# Minibinder mutations against an FeS cluster biogenesis protein

The target was an FeS cluster biogenesis domain-containing protein from Pseudomonadota.

Target sequence: MIKITDAAAAQIRAANNNPDVFEMILRVAAYQEDDGSVNYGMGFDTEREADEHLVVNGIEILIAASSTPYLQGVTLDFVEMNPGDMRFIFIPPYSAEDGPESDSEPDADATSAE

Starting minibinder: GPPLYYPNQLFYVPAGNPNVSEPLRISSEEQYREIRREARRLGLIENIDTFIDMFEFFTKFRRKYPEEYERFIARLRALAQ

Folding the sequences together gives this model.
């Protein structure tokens, strides 16, 4: 399930107060590229059949069934990337070795082959 | 106030060459009209009524026509603001 930080929730609520979208619900979308990376998107939308409808940290969200596998354990945050540069980011869960016990470091990082 | 695609500032598409690391923001009606025009021209999606339709269109467009997609993204960035 997706997580939303307090900072992101506050910003989403502020954006949702705009009369043009205040009746709409935040949609979060994701898909995997051919190279294995995951692309994310977010925007206000209306509910469709088969959407998963969640409330996370007080924010209603819509997730299409096709996006659900790629959003598990993802955190949506709102951060200052550089001074004065605030933006939403999507933080994926731990690395692929990260089953609960994989904090033992071995190599989730294939780059260690150097 | 006027209708906004206010999620335009929330619409992040970080994929795509060469702007993988910079999100694409849809912030103006001109951008939205351009997206609909291209969707109709290319026929990759039946219509664009919502955010998920736009996301699907961008995904298909990039996969199928990557060079044209790059030019399309550049046009959208120029129409921002």
């Amino acid at each position: 399930m997706i997580k939303i930080t307090d900072a992101a929730a506050a910003q989403i609520r502020a954006a949702n107060n705009n009369p043009d979208v205040f009746e709409m619900i935040l949609r979060v979308a994701a898909y995997q590229e051919d190279d294995g990376s995951v692309n994310y998107g977010m925007g206000f939308d209306t509910e469709r059949e088969a959407d998963e409808h969640l409330v996370v940290n007080g924010i209603e969200i819509l997730i299409a069934a096709s996006s659900t596998p790629y959003l598990q354990g993802v955190t949506l945050d709102f951060v200052e990337m550089n001074p004065g540069d605030m933006r939403f980011i999507f933080i994926p869960p731990y690395s692929a070795e990260d089953g609960p016990e994989s904090d033992s470091e071995p190599d989730a990082d294939a780059t260690s082959a150097e | 106030g006027p209708p906004l695609y206010y999620p335009n500032q929330l619409f992040y598409v970080p994929a795509g060459n060469p702007n993988v690391s910079e999100p694409l923001r849809i912030s103006s009606e001109e951008q939205y009209r351009e997206i609909r025009r291209e969707a109709r021209r290319l026929g990759l999606i039946e219509n664009i009524d919502t955010f998920i339709d736009m996301f699907e269109f961008f995904t298909k467009f990039r996969r199928k026509y990557p060079e044209e997609y790059e030019r399309f993204i550049a046009r959208l960035r120029a129409l921002a603001q």

All structures and binding effects described here were predicted by computation, not measured in a lab.

## The second helix and first strand

The first design carried I52K. In the binder's second helix, I52 lay against target R27 and R48, and its backbone hydrogen-bonded to target D45. The mutant was predicted to be a poorer binder than the start, which remained the current lead. It could not be placed reliably on the target, but a lysine beside two arginines suggests charge repulsion.

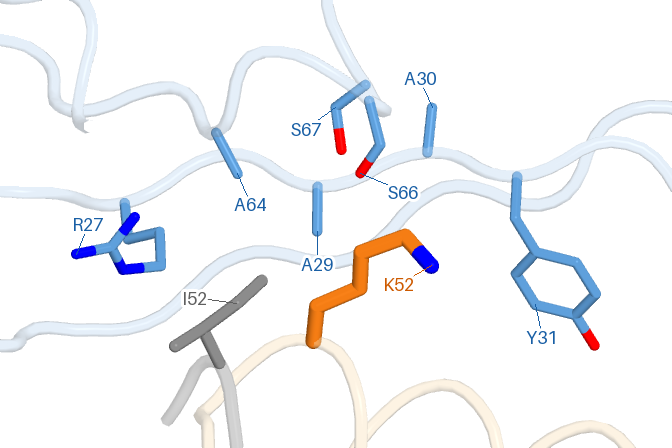
I52K near target R27, A29 and A64, with the old side chain in gray, the new one in orange and target residues in blue. Here and below, any dashes link polar atoms that lie close in one sampled model; the description keeps to bonds found in a majority of the models.

Further along that helix, T59W replaced a threonine resting on target Y31. Introduced into the current lead, it produced no net change in predicted binding and was not kept. The tryptophan still met Y31, and the binder shifted so that its E56 touched that ring too. Apparently there was room for bulk but little reward for it.

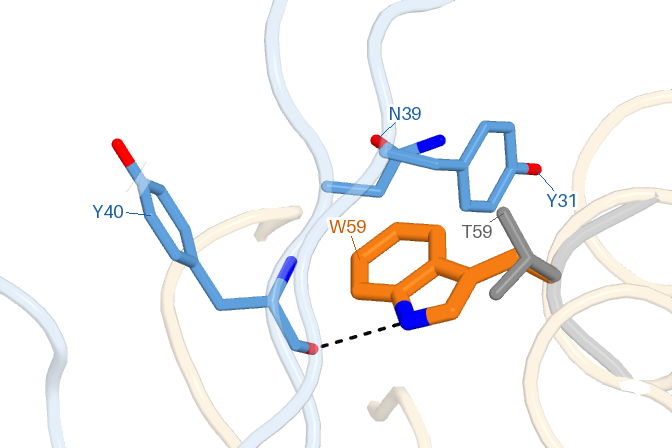
T59W with target Y31, N39 and Y40, the old binder overlaid on the new pose.

Next came P2L/L10P/F11N/F55Y. P2 had no lasting contact. In the first strand, L10 touched target M42, F44 and F88, and F11 paired its backbone with M42, while F55 in the helix covered target A29, A30, Y31, Y40 and G41. The combination gave a steep decline in predicted binding, with no dependable pose. Proline lacks the backbone NH used in strand pairing, making L10P one suspect, though it was never tested alone.

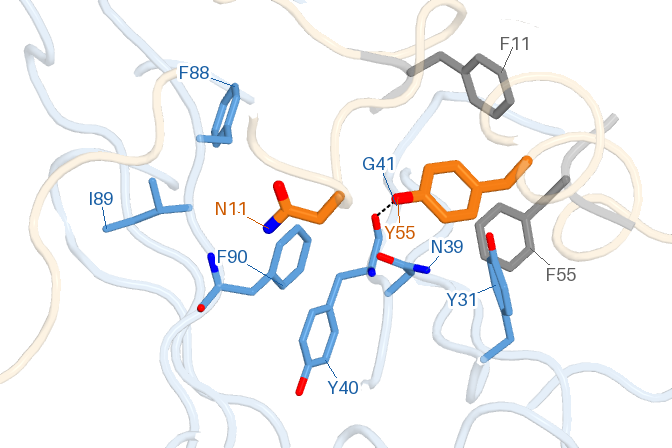
F55Y and F11N with target Y31, Y40, G41 and F88.

F51Q removed a ring that spread over target R27, A29, G41, M42, G43 and D45, at a position whose backbone also bonded to D45. In short, binding was predicted to be worse. No reliable complex emerged. Glycine and alanine leave a flat surface that a nonpolar side chain can cover, and polar glutamine was probably a poor substitute there.

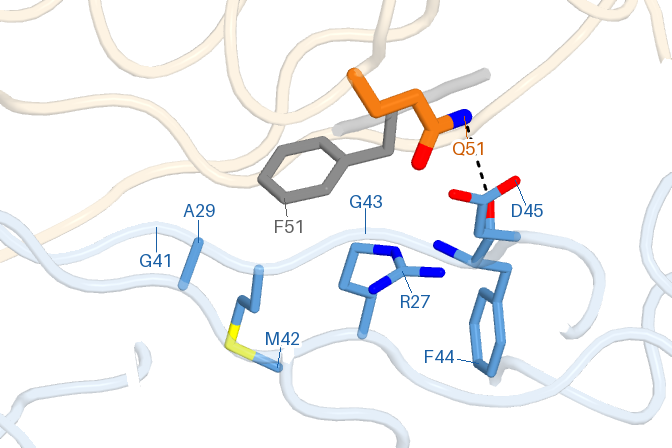
F51Q with target R27, A29, G41, M42 and G43.

In G1Y/A15H/I52R/F55R, G1 had no steady partner and the A15 backbone had bonded to target N39. I52 had sat by the target's arginine pair and F55 on its patch around A29 and Y40. These mutations were expected to lower affinity sharply. The binding geometry was uncertain, but a positive charge at 52 and another on a largely nonpolar patch were both plausible liabilities.

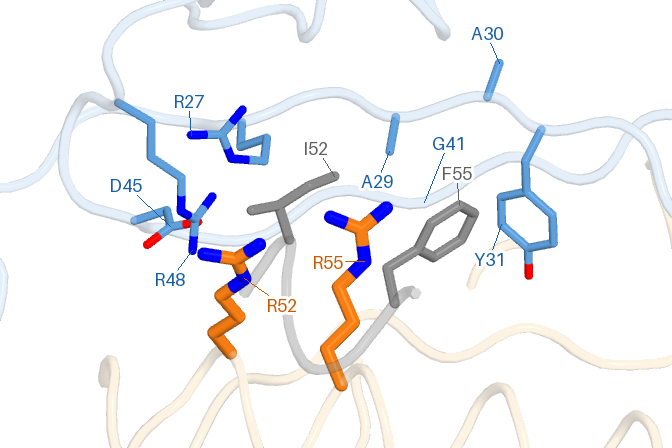
F55R and I52R with target R27, A29, Y31 and R48.

G1Y/D53Y/T59L/R62N changed the free terminal glycine, the threonine on target Y31, and the residues that formed salt bridges with target R48 (binder D53) and target E33 (binder R62). This was predicted to be a far poorer binder than the current lead, still the starting design. It had no trustworthy pose. Losing the charge pairs could explain that, although the mutations cannot be judged separately.

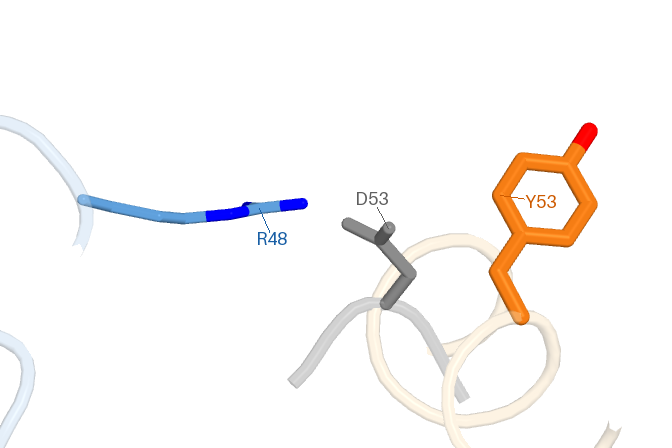
D53Y with target R48, the variant overlaid on the earlier design's pose.

T59V swapped the hydroxyl of the threonine on target Y31 for a methyl group. Placed in the current lead, it produced a gain in predicted binding and was carried forward. Valine kept the Y31 contact, while binder T50 lost its contact with target D45. A compact, fully nonpolar side chain may have suited the tyrosine ring better than threonine or the much larger tryptophan.

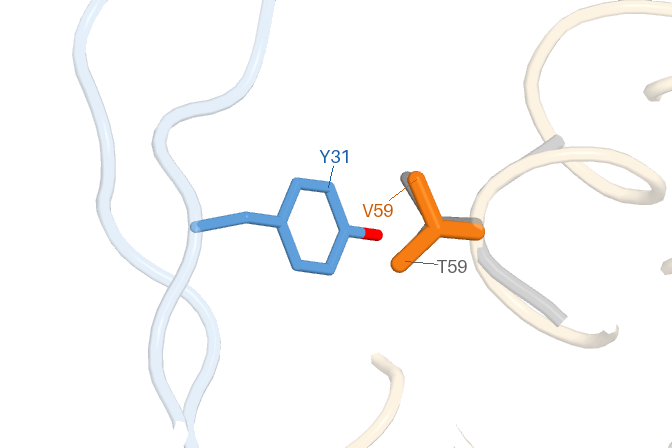
T59V with target Y31.

P14T/E22L/F51Q/F55W was built on the valine design. There, P14 grazed target N39, E22 leaned on target R87, F51 covered target R27 and G41 through G43, and F55 occupied its usual patch. Making these mutations brought a large decline in computed binding and left the pose unresolved. F51Q had already been unfavorable alone, and tryptophan may have crowded the neighboring site.

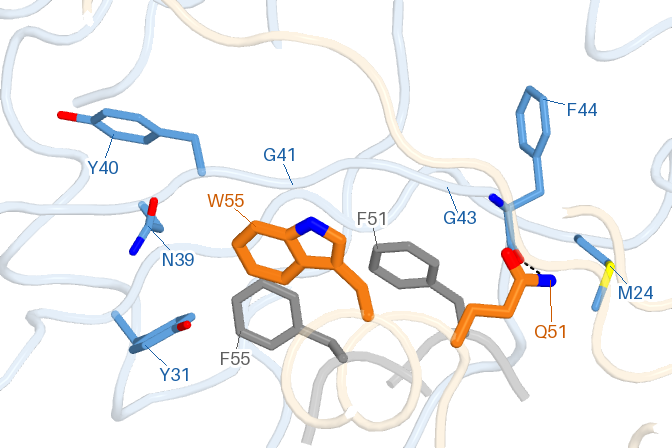
F55W and F51Q with target Y31, Y40, G41 and G43.

F51P changed only the phenylalanine lying across target R27 and G41 through G43. The short version: much worse predicted binding. Without a reliable pose the cause is an inference, but proline would cover little of that surface and would also constrain the helix backbone.

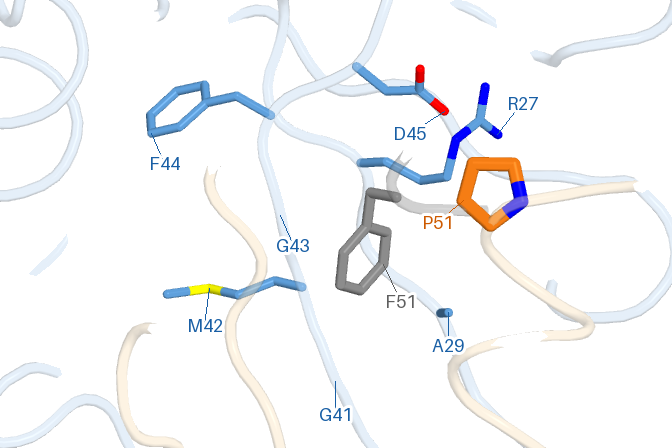
F51P with target R27, G41, M42 and G43.

Y12E/E22R/F51I/R62L altered the same phenylalanine, along with Y12, which brushed target N39, Y40, G41 and F88, E22 on target R87, and R62, salt-bridged to target E33. The set was expected to lower affinity greatly, so the T59V design stayed in front. No clear placement was found. Arginine facing R87 and the loss of a partner for E33 could both have hurt, so isoleucine at 51 cannot be blamed alone.

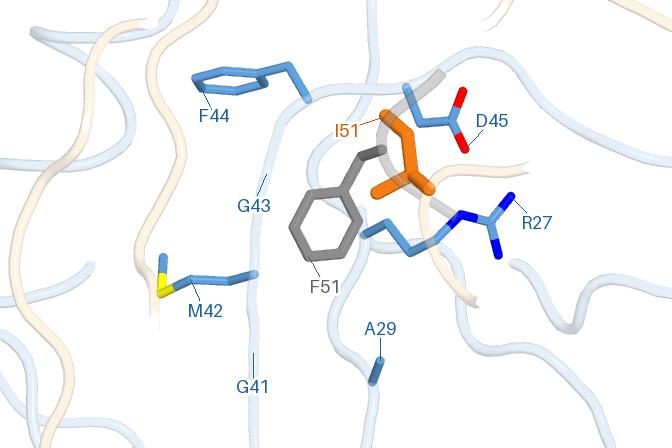
F51I with target R27, G41, M42 and G43.

## The strands and neighboring loops

Q9F replaced a first-strand glutamine that hydrogen-bonded to the backbone of target F44. It was predicted to make a far better binder, and the design became the current lead. The new ring only grazed F44, which hardly explains so large an effect. However, the binder shifted: its Y6 gained hydrogen bonds to target D45 and T46 and settled against T46, while its F51 left target G41. The benefit may have come from this repositioning.

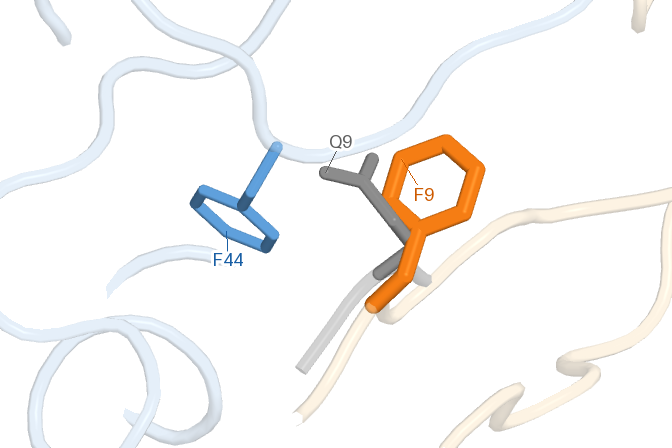
Q9F with target F44, the old binder overlaid on the new pose.

Y6F/N19G/E22F/R63K followed. Besides its hydrogen bonds, Y6 touched target M24, D45 and T46. N19 rested on target Y40 and paired its backbone with target F90, E22 now formed a salt bridge with target R87, and R63 bridged target E33 and D35. Introduced into the current lead, these mutations produced a large loss in predicted binding.

F6 had no steady contact, G19 kept only the backbone bond, F22 touched R87 without a charge pair, and K63 reached E33 but not D35. Binder F9 moved closer onto target F44, while binder V20 left target I89. The lost polar interactions probably added up, and even the conservative swaps gave some away.

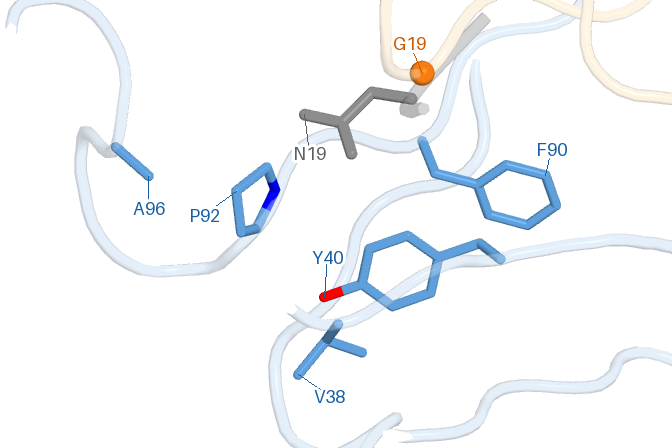
N19G with target V38, Y40, F90 and P92.

In N8Y/F9E/L10I/N19L, N8 had hydrogen-bonded to target D20, F9 had grazed target F44, L10 had both touched F44 and paired with its backbone, and N19 had held target Y40 and F90. What came out was a major decline in modelled binding. The binder moved so that E9, in place of its Y12, paired with target M42. Y8 and I10 made only glancing contacts, and L19 went to target M81. This looked like a strand slipping out of register, which new packing by binder F11 and F51 did not offset.

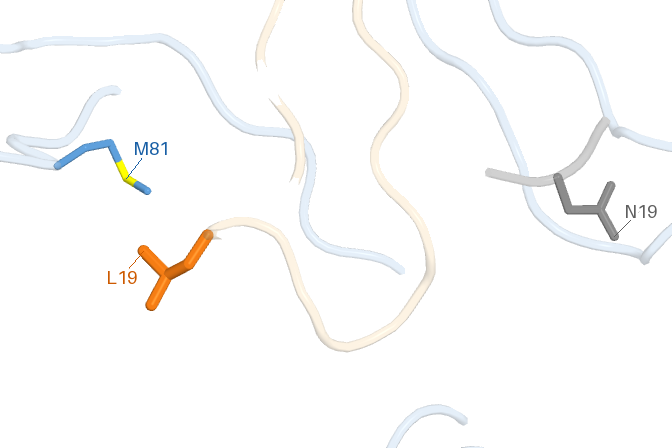
N19L with target M81, the old binder overlaid on the new pose.

E22Y changed just the second-strand glutamate that lay against target R87 and paired with its charge. Put briefly, predicted binding was much worse. Tyrosine still touched R87, but the salt bridge was gone, as were the links from binder Y6 to target T46 and from binder N19 to target F90. The charge pair may have helped seat the wider interface, consistent with the poor showing of the combinations that put leucine, arginine or phenylalanine here.

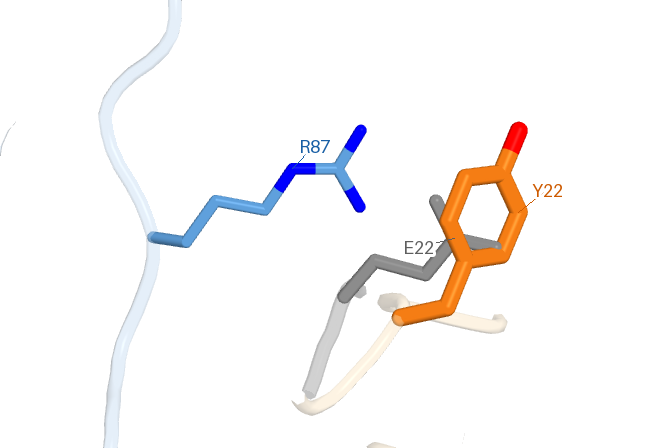
E22Y with target R87.

L10R/F11D/R25D/E56R replaced the leucine paired with target F44, plus F11, which brushed target M42 and G43, R25, which brushed target N18, and E56 on target Y31. Together they were expected to lower affinity substantially. R56 stayed on Y31, but the other new residues had no steady contacts, and the shifted binder lost Y6's hydrogen bonds and its contact with target M24. Charges on the first strand probably suited the nonpolar surface around target M42 and F44 poorly.

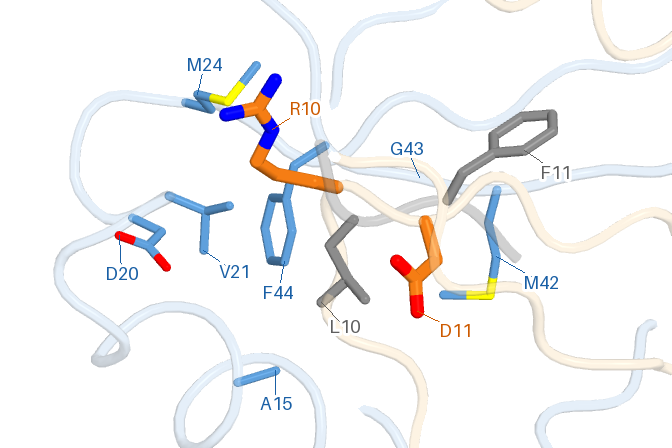
L10R and F11D with target M24, M42, G43 and F44.

## The helix face over target R27 and Y31

S21L/F51M/I52E/F55L was made on the current lead, which still carried Q9F/T59V. S21 paired its backbone with target F88, F51 covered target R27, M42, G43 and D45, I52 touched target A64, and F55 spanned target A29 through Y31 and N39 through G41. The result was predicted to be a better binder, and all four mutations were kept.

L21 retained the backbone bond and added packing against target G41, M42, F88 and F90. E52 formed salt bridges with target R27 and R48 while staying on A64. M51 and L55 preserved most of the old rings' contacts, and binder R63 lost its packing on target E33 but kept the charge pair. The added nonpolar burial and matched charges are the likeliest contributors, though no mutation was isolated.

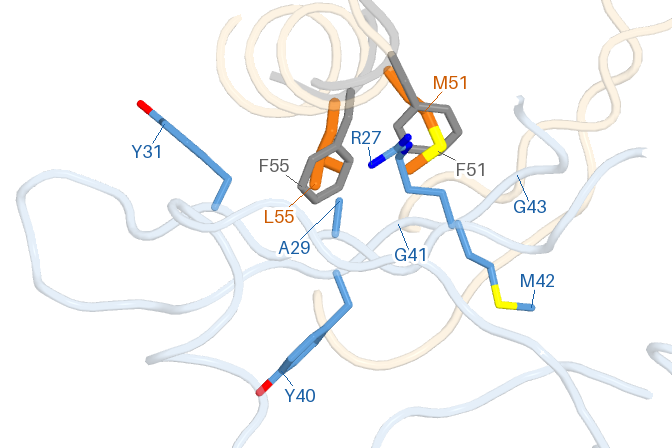
F55L and F51M with target R27, A29, Y31, Y40 and M42.

In P14T/L55F/V59H/R63H, P14 had skimmed target N39 and Y40, and L55 had covered target A29, A30, Y31, Y40 and G41. V59 had touched target Y31, E33 and N39, and R63 had bridged target E33 and D35. Added to the current lead, the set produced a large loss in predicted binding. T14 made little contact, F55 sat on target A29, G41 and M42, away from the tyrosines, and H63 had no steady partner. Binder Y6, M51 and E52 also lost some packing. A new hydrogen bond from H59 to N39 apparently could not make up for the missing salt bridges and altered fit.

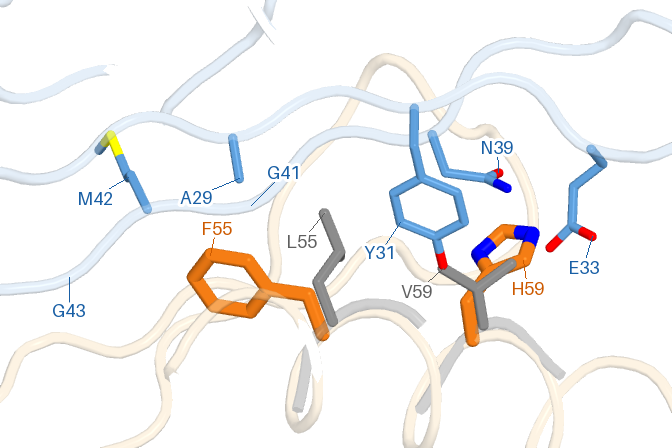
L55F and V59H with target A29, Y31, E33, N39 and M42.

## The interface as a whole

The best design carried Q9F/S21L/F51M/I52E/F55L/T59V. It was predicted to bind far better than the start, with a confidently modelled interface.

Final sequence: GPPLYYPNFLFYVPAGNPNVLEPLRISSEEQYREIRREARRLGLIENIDTMEDMLEFFVKFRRKYPEEYERFIARLRALAQ

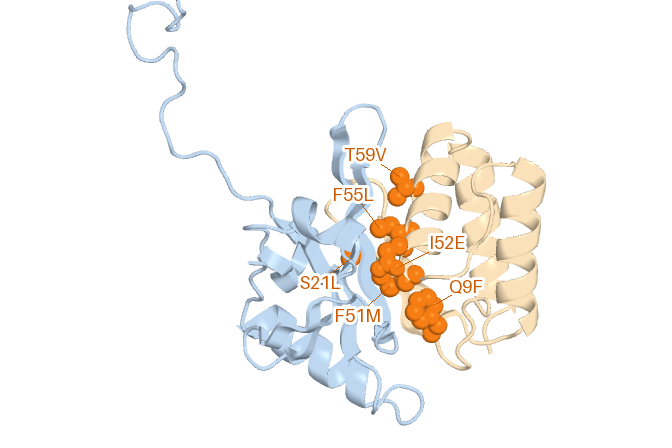
The whole final complex, with the target in pale blue, the binder in pale orange and side chains that differ from the start as orange spheres.

The predictions favor a binder that pairs its backbone with the target's strands, through binder positions 12, 19 and 21 to target M42, F90 and F88 respectively, and surrounds those bonds with nonpolar side chains. Phenylalanine at 9 and valine at 59 each had support from a single mutation. Leucine at 21, methionine at 51 and leucine at 55 were favored as part of a group, suggesting that the helix needs nonpolar cover at 51 and 55 but not necessarily aromatic rings.

Around that core, the predictions favor matched polar partners: binder E52 for target R27 and R48, binder R63 for target E33 and D35, binder E22 near target R87, and binder Y6 for target D45 and T46. They argue against positive charge at 52, glutamine or proline at 51, and trading the glutamate at 22 for an aromatic ring. With less certainty, because the evidence came from combined mutations, they also disfavor proline or charged residues at positions 9 through 12 and removing the helix's salt bridges.